Engineer: The target is a bacterial ASCH domain-containing protein: MKAITVRQPWAWAIIFAGKDIENRNWPTLFRGNVAIHAAKGMTIKEYEEAAKLFLHYHRKKIPDLKVITRGAVIGFVDIVDCVTNSKSKWFGGAYGFVLKNPRSIEPIYCNGALGFWQLPPKIEKEVIRKASK

The starting minibinder is: QLTKKELMMLFEDIMMEIIQRFRRAAKRAMRAAGGGDDDDSFDDDFDDFLERVFFGIRAKLFKAAEKMDDDELERFIRELQ

Backbone model:
């Protein structure tokens, strides 16, 4: 199973808040099921700025920095398209990966990587096991 | 004979391998220099930088490759390998 690393709170938004576009400056031909890995790195300033944008543009509060999951696979989605234009309020980059069918899992802690990356076999087994419950 | 779609997917795989080789070497060099071990943000900031620079270049090359015919693209891919 492939994964993609997304900074918080945007990873949380994909799984729990209906964020249906992942913005990147690069296109992809990848389609299908992908794990959402919440990035480990975050500064307090960056998170607070994201919280303000989230409240202003999406009218929702995000989890507190102290409790939001980081450095872990937190769910998975289907990538169904890659677009350069969209009416989604979540679209704002050069390319948007169109996301459907978000599903949460109990967090599985691991390091992230660039782009679409392959889950290590041990982590993949845990993702599949938790998804089956 | 590979189709155009299969050639483009092969191109992306080769580009990603090149980027990952560079990433591994750079992180190895940084660890040897004793930097960044306890800063959770550093590794993700470095990966964000690599993504912005190298995936941006890859996107431009992808666009150029889309304009090639199958023979041109196959030769181009062979030169990357």
């Amino acid at each position: 199973m492939k994964a993609i690393t997304v900074r918080q709170p945007w990873a949380w938004a994909i799984i729990f808040a209906g964020k249906d576009i992942e913005n990147r400056n690069w296109p992809t031909l990848f389609r299908g099921n992908v794990a959402i890995h919440a990035a480990k790195g975050m500064t307090i300033k960056e998170y607070e700025e994201a919280a303000k944008l989230f409240l202003h543009y999406h009218r929702k509060k995000i989890p507190d920095l102290k409790v939001i999951t980081r450095g872990a696979v937190i769910g998975f989605v289907d990538i169904v398209d890659c677009v350069t234009n969209s009416k989604s309020k979540w679209f704002g980059g050069a390319y948007g990966f169109v996301l459907k069918n978000p599903r949460s899992i109990e967090p599985i802690y691991c390091n992230g990587a660039l782009g679409f990356w392959q889950l290590p076999p041990k982590i993949e087994k845990e993702v599949i096991r938790k998804a089956s419950k | 004979q590979l189709t155009k779609k299969e050639l483009m997917m092969l191109f992306e795989d080769i580009m990603m391998e090149i980027i990952q080789r560079f990433r591994r070497a750079a992180k190895r060099a940084m660890r040897a220099a004793g930097g960044g071990d306890d800063d959770d943000s550093f590794d993700d900031d470095f990966d964000d930088f690599l993504e912005r620079v190298f995936f941006g270049i890859r996107a431009k090359l992808f666009k150029a490759a889309e304009k090639m015919d199958d023979d041109e693209l196959e030769r181009f891919i062979r030169e990357l390998q």

Analyst: All structures and binding outcomes here are computed predictions, without experimental support.

Engineer: Is the binder replacement M9Q bad news for binding?

Analyst: Neither good nor bad, as predicted. With either methionine or the more polar glutamine at this helix 1 position, the binder has no reliable placement, so there are no contacts to compare. The start remains the working design.

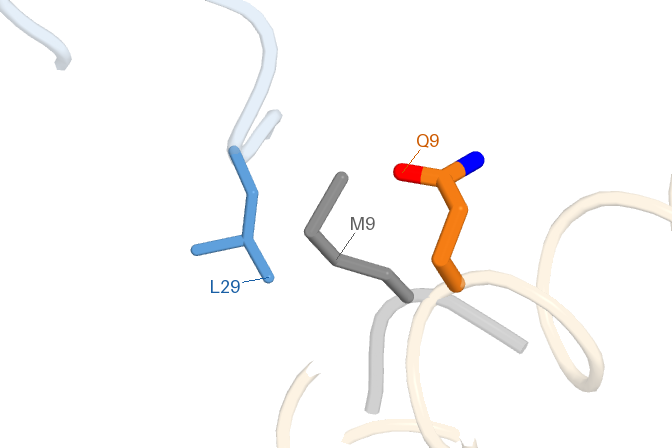
M9Q near target Leu29, with the old side chain gray, the new one orange and target residues blue. Only one of the repeated predictions is pictured each time, with dashes for its possible hydrogen bonds; only those that persist from model to model count as bonds in the text.

Engineer: How would you classify the mutant combining R23E and A59L?

Analyst: Strongly affinity-enhancing, by prediction. The binder now docks convincingly. In helix 1, Glu23 lies against target Ala113 and Leu114 and hydrogen-bonds to the latter's backbone. In helix 2, Leu59 rests on target Pro27. A hydrogen-bond acceptor and a larger nonpolar side chain plausibly suit these loops, though their contributions cannot be separated. Both enter the working design.

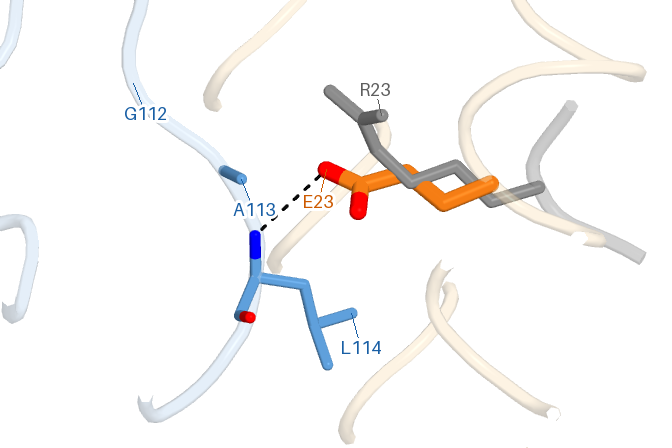
R23E beside target Gly112, Ala113 and Leu114.

Engineer: Is L61A neutral for binding?

Analyst: No, it is predicted to be very detrimental. Neither side chain at this helix 2 position holds a target contact. Elsewhere, binder Asp45 loses its salt bridge to target Arg7, among other rearrangements. Leucine may support the binder's own fold, but direct contacts do not explain the result. It stays.

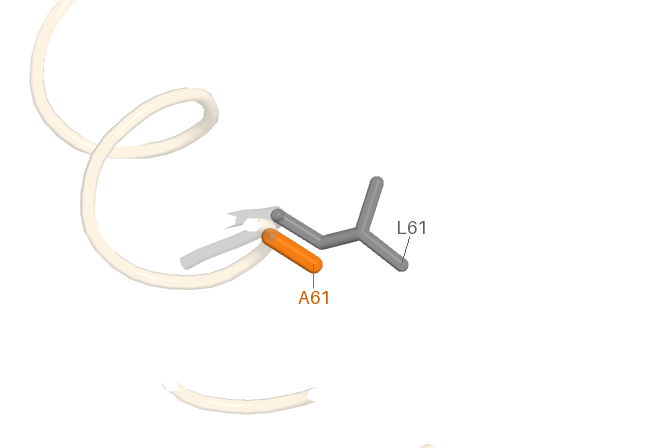
L61A, with no target residue close enough to draw.

Engineer: What is the expected effect of F49E?

Analyst: Essentially none is expected. Neither phenylalanine nor glutamate engages the target from this helix 2 site. The binder shifts, losing a salt bridge to target Arg70 and gaining one to Arg7, and such exchanges may cancel out. The working design is unchanged.

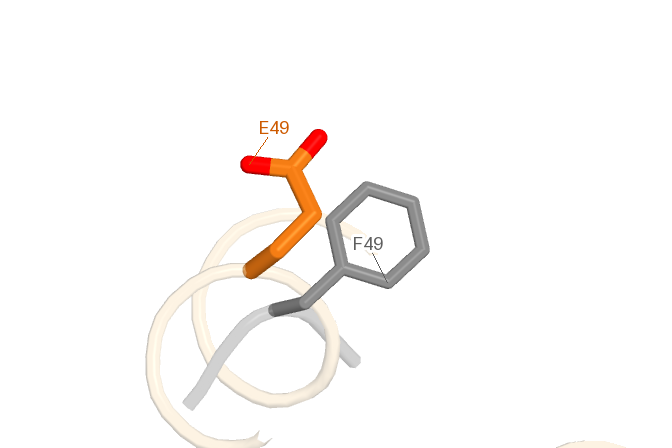
F49E, with no target residue within drawing range.

Engineer: Does R58P bind more tightly or more loosely than the working design?

Analyst: Much more loosely, in the prediction. Binder Arg58 grazes target Trp26 and Pro27, while proline makes no lasting contact. Proline lacks a backbone amide hydrogen and probably distorts helix 2, which could explain the altered contacts farther along it. It is not kept.

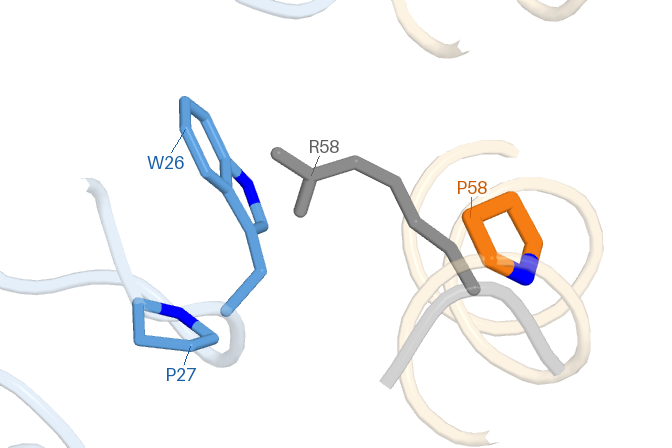
R58P near target Trp26 and Pro27.

Engineer: Is complex formation favoured or disfavoured by E51H?

Analyst: Heavily disfavoured, as modelled. Glu51 in binder helix 2 forms a salt bridge with target Arg24, and both hydrogen-bonds to and leans on target Trp26. With histidine, the docking becomes uncertain. The carboxylate seems to serve both partners in a way a mostly neutral ring cannot, so Glu51 stays.

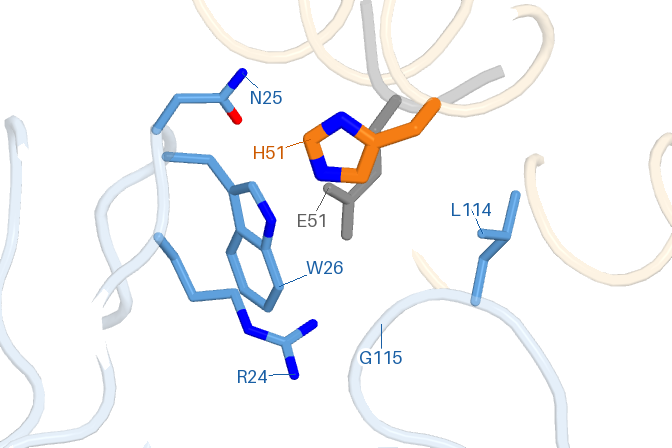
E51H among target Arg24, Asn25, Trp26, Leu114 and Gly115.

Engineer: Is E23V with D45Q bad news?

Analyst: Yes, very bad for predicted binding. Binder Val23 still meets target Leu114 but loses the backbone hydrogen bond and the Ala113 contact. In helix 2, neutral Gln45 cannot reproduce aspartate's salt bridge to target Arg7. Either loss could matter, and neither replacement is kept.

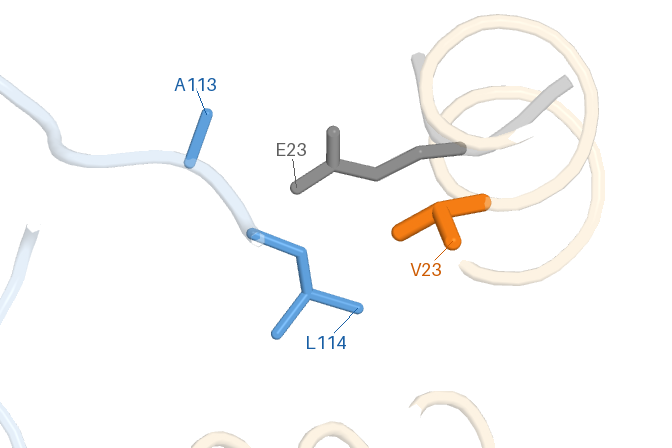
E23V beside target Ala113 and Leu114.

Engineer: Is E12L affinity-enhancing, affinity-reducing or neutral?

Analyst: Sharply affinity-reducing, by prediction. Glu12 in binder helix 1 nestles against target Thr28 and Leu29, hydrogen-bonding to the threonine and to the leucine's backbone. A hydrocarbon side chain can make neither bond, and the mutant has no dependable binding mode. That suggests a polar anchor, which the working design retains.

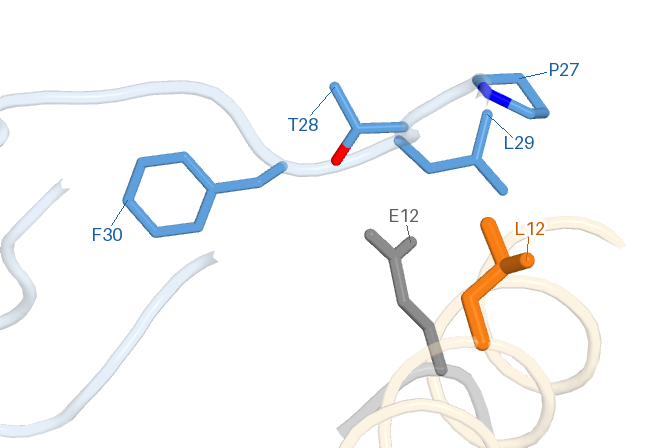
E12L at the target loop from Pro27 to Phe30.

Engineer: Is I19E a neutral change?

Analyst: No, it is computed to be detrimental. Ile19 in binder helix 1 sits against target Leu114, which glutamate only brushes. A charged group is probably a poor partner for that nonpolar side chain, and a new contact between binder Met16 and target Phe116 does not compensate. Ile19 stays.

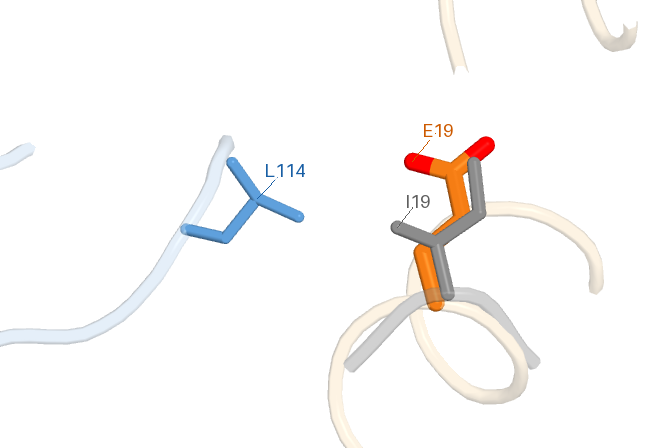
I19E next to target Leu114.

Engineer: What should I expect from E12N with R58K?

Analyst: Greatly diminished binding is expected. No credible docking remains to show binder Glu12's hydrogen bonds or Arg58's light contacts being replaced. Given E12L, I suspect the shorter, uncharged asparagine, but lysine's share is unknown. Both are dropped.

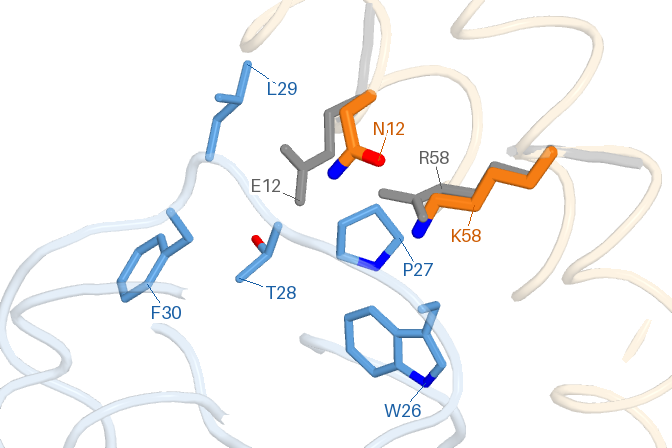
E12N and R58K laid onto the earlier design's pose, near target Trp26 through Phe30.

Engineer: Does R58Y bind more tightly or more loosely than the working design?

Analyst: More tightly, according to the prediction. Where arginine only skims target Trp26 and Pro27, tyrosine settles against Trp26, plausibly because the aromatic rings offer each other broad surfaces. Binder Met8 also gains contact with target Leu29, and binder Asp44 with target Met42, although some polar links disappear, including the salt bridge to target Arg70. R58Y joins the working design.

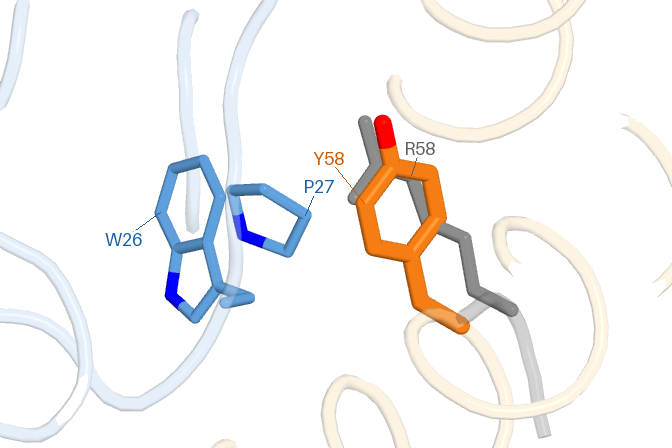
R58Y beside target Trp26 and Pro27.

Engineer: Does I19Y favour or disfavour complex formation?

Analyst: It disfavours it, as modelled. Tyrosine loses isoleucine's contact with target Leu114, and nearby binder Glu23 comes away from target Ala113. Together with I19E, this suggests the site suits a compact aliphatic side chain. Isoleucine remains.

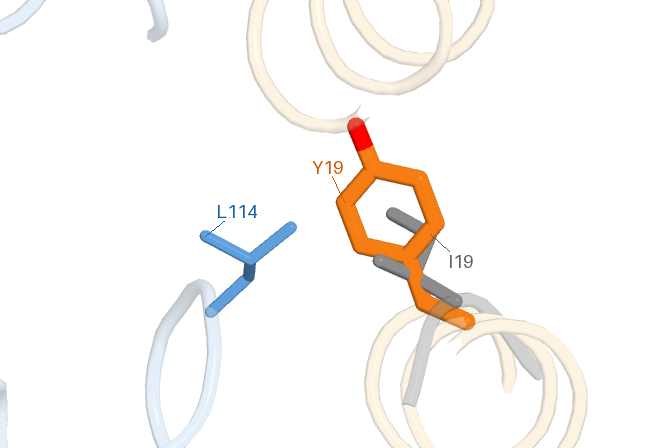
I19Y near target Leu114.

Engineer: Is D40E bad news for binding?

Analyst: No, it is predicted to be neither good nor bad. Both acids lie against target Lys40 from binder helix 2. The charge is preserved and the extra methylene appears tolerated. The working design keeps Asp40.

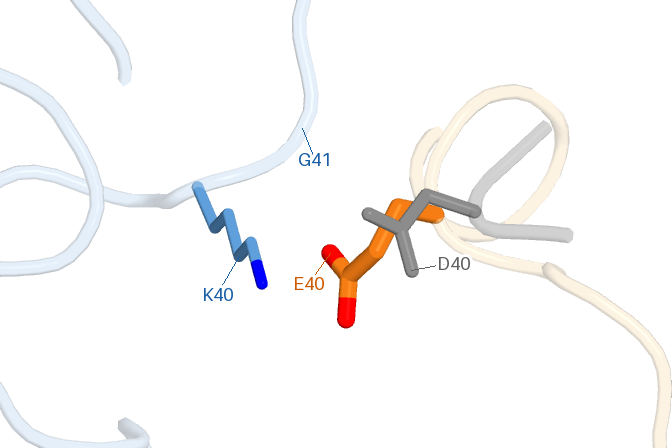
D40E beside target Lys40 and Gly41.

Engineer: How do you classify E12D with D47E?

Analyst: Affinity-reducing, by prediction. Binder Asp12 scarcely reaches target Thr28 and Leu29, and glutamate's hydrogen bonds are gone. Position 47 in helix 2 trades a faint contact with target Leu114 for one with Arg7. Lost reach at position 12 is the likelier cause, though it is not isolated. Neither is adopted.

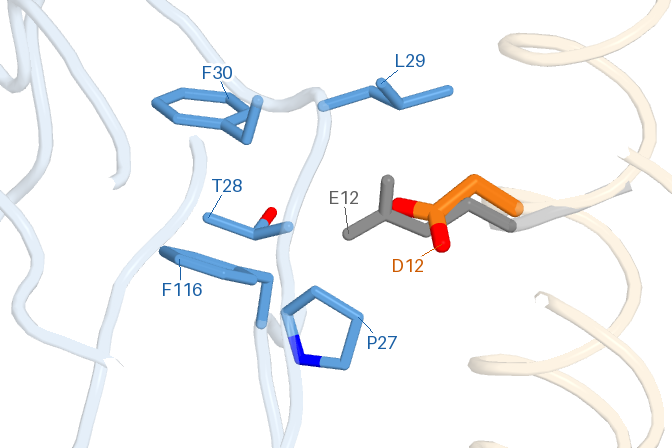
E12D near target Pro27 through Phe30, and Phe116.

Engineer: Is E12D with E51S neutral?

Analyst: No, the predicted effect is detrimental. Binder Asp12 again misses the loop hydrogen bonds. Ser51 gives up the salt bridge to target Arg24 and the hydrogen bond to Trp26, merely grazing Leu114. Both shorter side chains may contribute, and both glutamates stay.

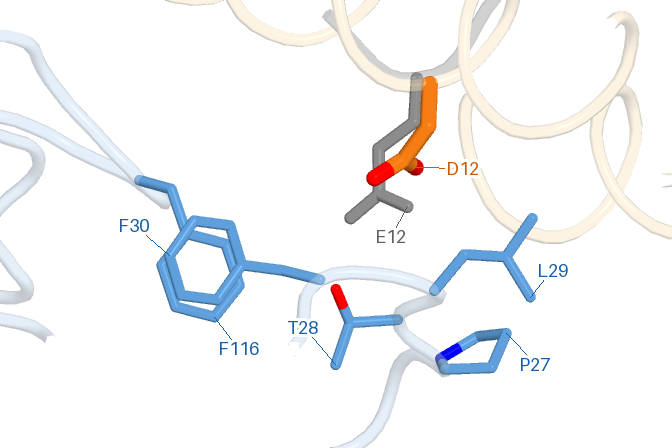
E12D in this mutant, with target Thr28, Leu29, Phe30 and their neighbours.

Engineer: What is the expected effect of I19Y with D47T?

Analyst: It is expected to diminish binding. Binder Tyr19 again fails to hold target Leu114, which position 47 touches lightly as either aspartate or threonine. Since I19Y alone also does worse, it probably explains the decline. The pair is discarded.

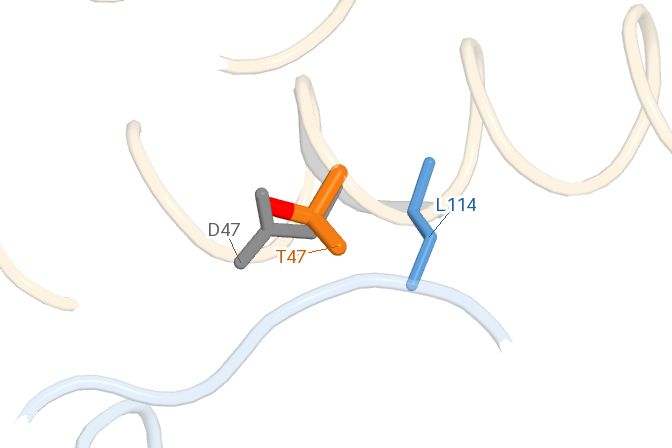
D47T near target Leu114.

Engineer: Does D47Y bind more tightly or more loosely than the working design?

Analyst: Neither, as it is predicted to bind about as well. Aspartate skims target Leu114, and tyrosine adds only a glancing contact with Arg7, while binder Asp44 loses hold of target Met42. Position 47 seems peripheral, and aspartate stays.

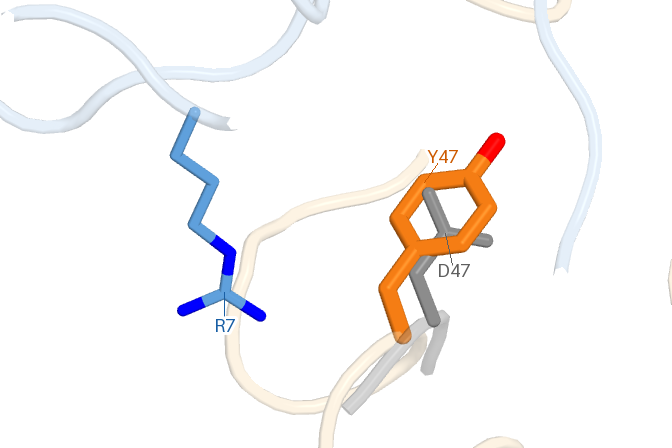
D47Y near target Arg7.

Engineer: Which design is best overall?

Analyst: The one carrying R23E, A59L and R58Y. It has a confidently modelled interface and far better predicted binding than the start: QLTKKELMMLFEDIMMEIIQRFERAAKRAMRAAGGGDDDDSFDDDFDDFLERVFFGIYLKLFKAAEKMDDDELERFIRELQ

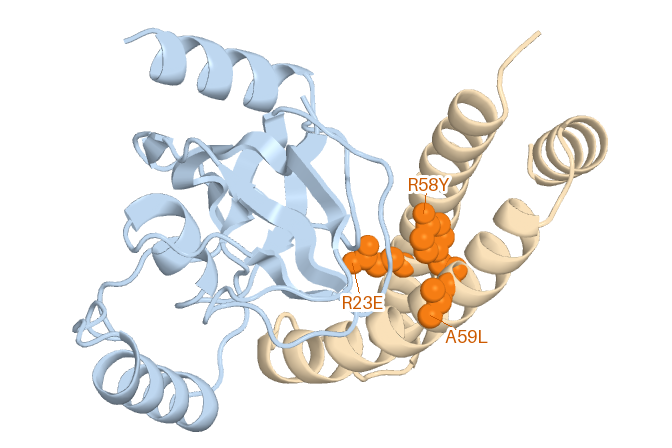
The final complex, with the target pale blue, the binder pale orange and side chains that differ from the start as orange spheres.

Engineer: What does this target want from a binder?

Analyst: The predictions favour well-placed acids around nonpolar contacts. They favour binder Glu12 for hydrogen bonds to target Thr28 and the Leu29 backbone, binder Glu23 for the target's Leu114 backbone, and binder Glu51 for target Arg24 and Trp26. For packing, they favour compact Ile19 against target Leu114, aromatic Tyr58 against target Trp26, and aliphatic Leu59 against target Pro27 and Tyr95. Support for positions 23 and 59 comes only from paired replacements.

In the final model, binder Met8, Met9, Met16, Phe54, Phe55 and Phe62 extend the nonpolar face, while binder Asp13 and Asp48 pair with target Lys2 and Arg7, though their individual importance is unestablished.

The predictions argue against shortening or neutralising the anchoring glutamates, placing an acid or a bulky ring at binder position 19, putting proline at 58, or trimming Leu61 just because it makes no target contact.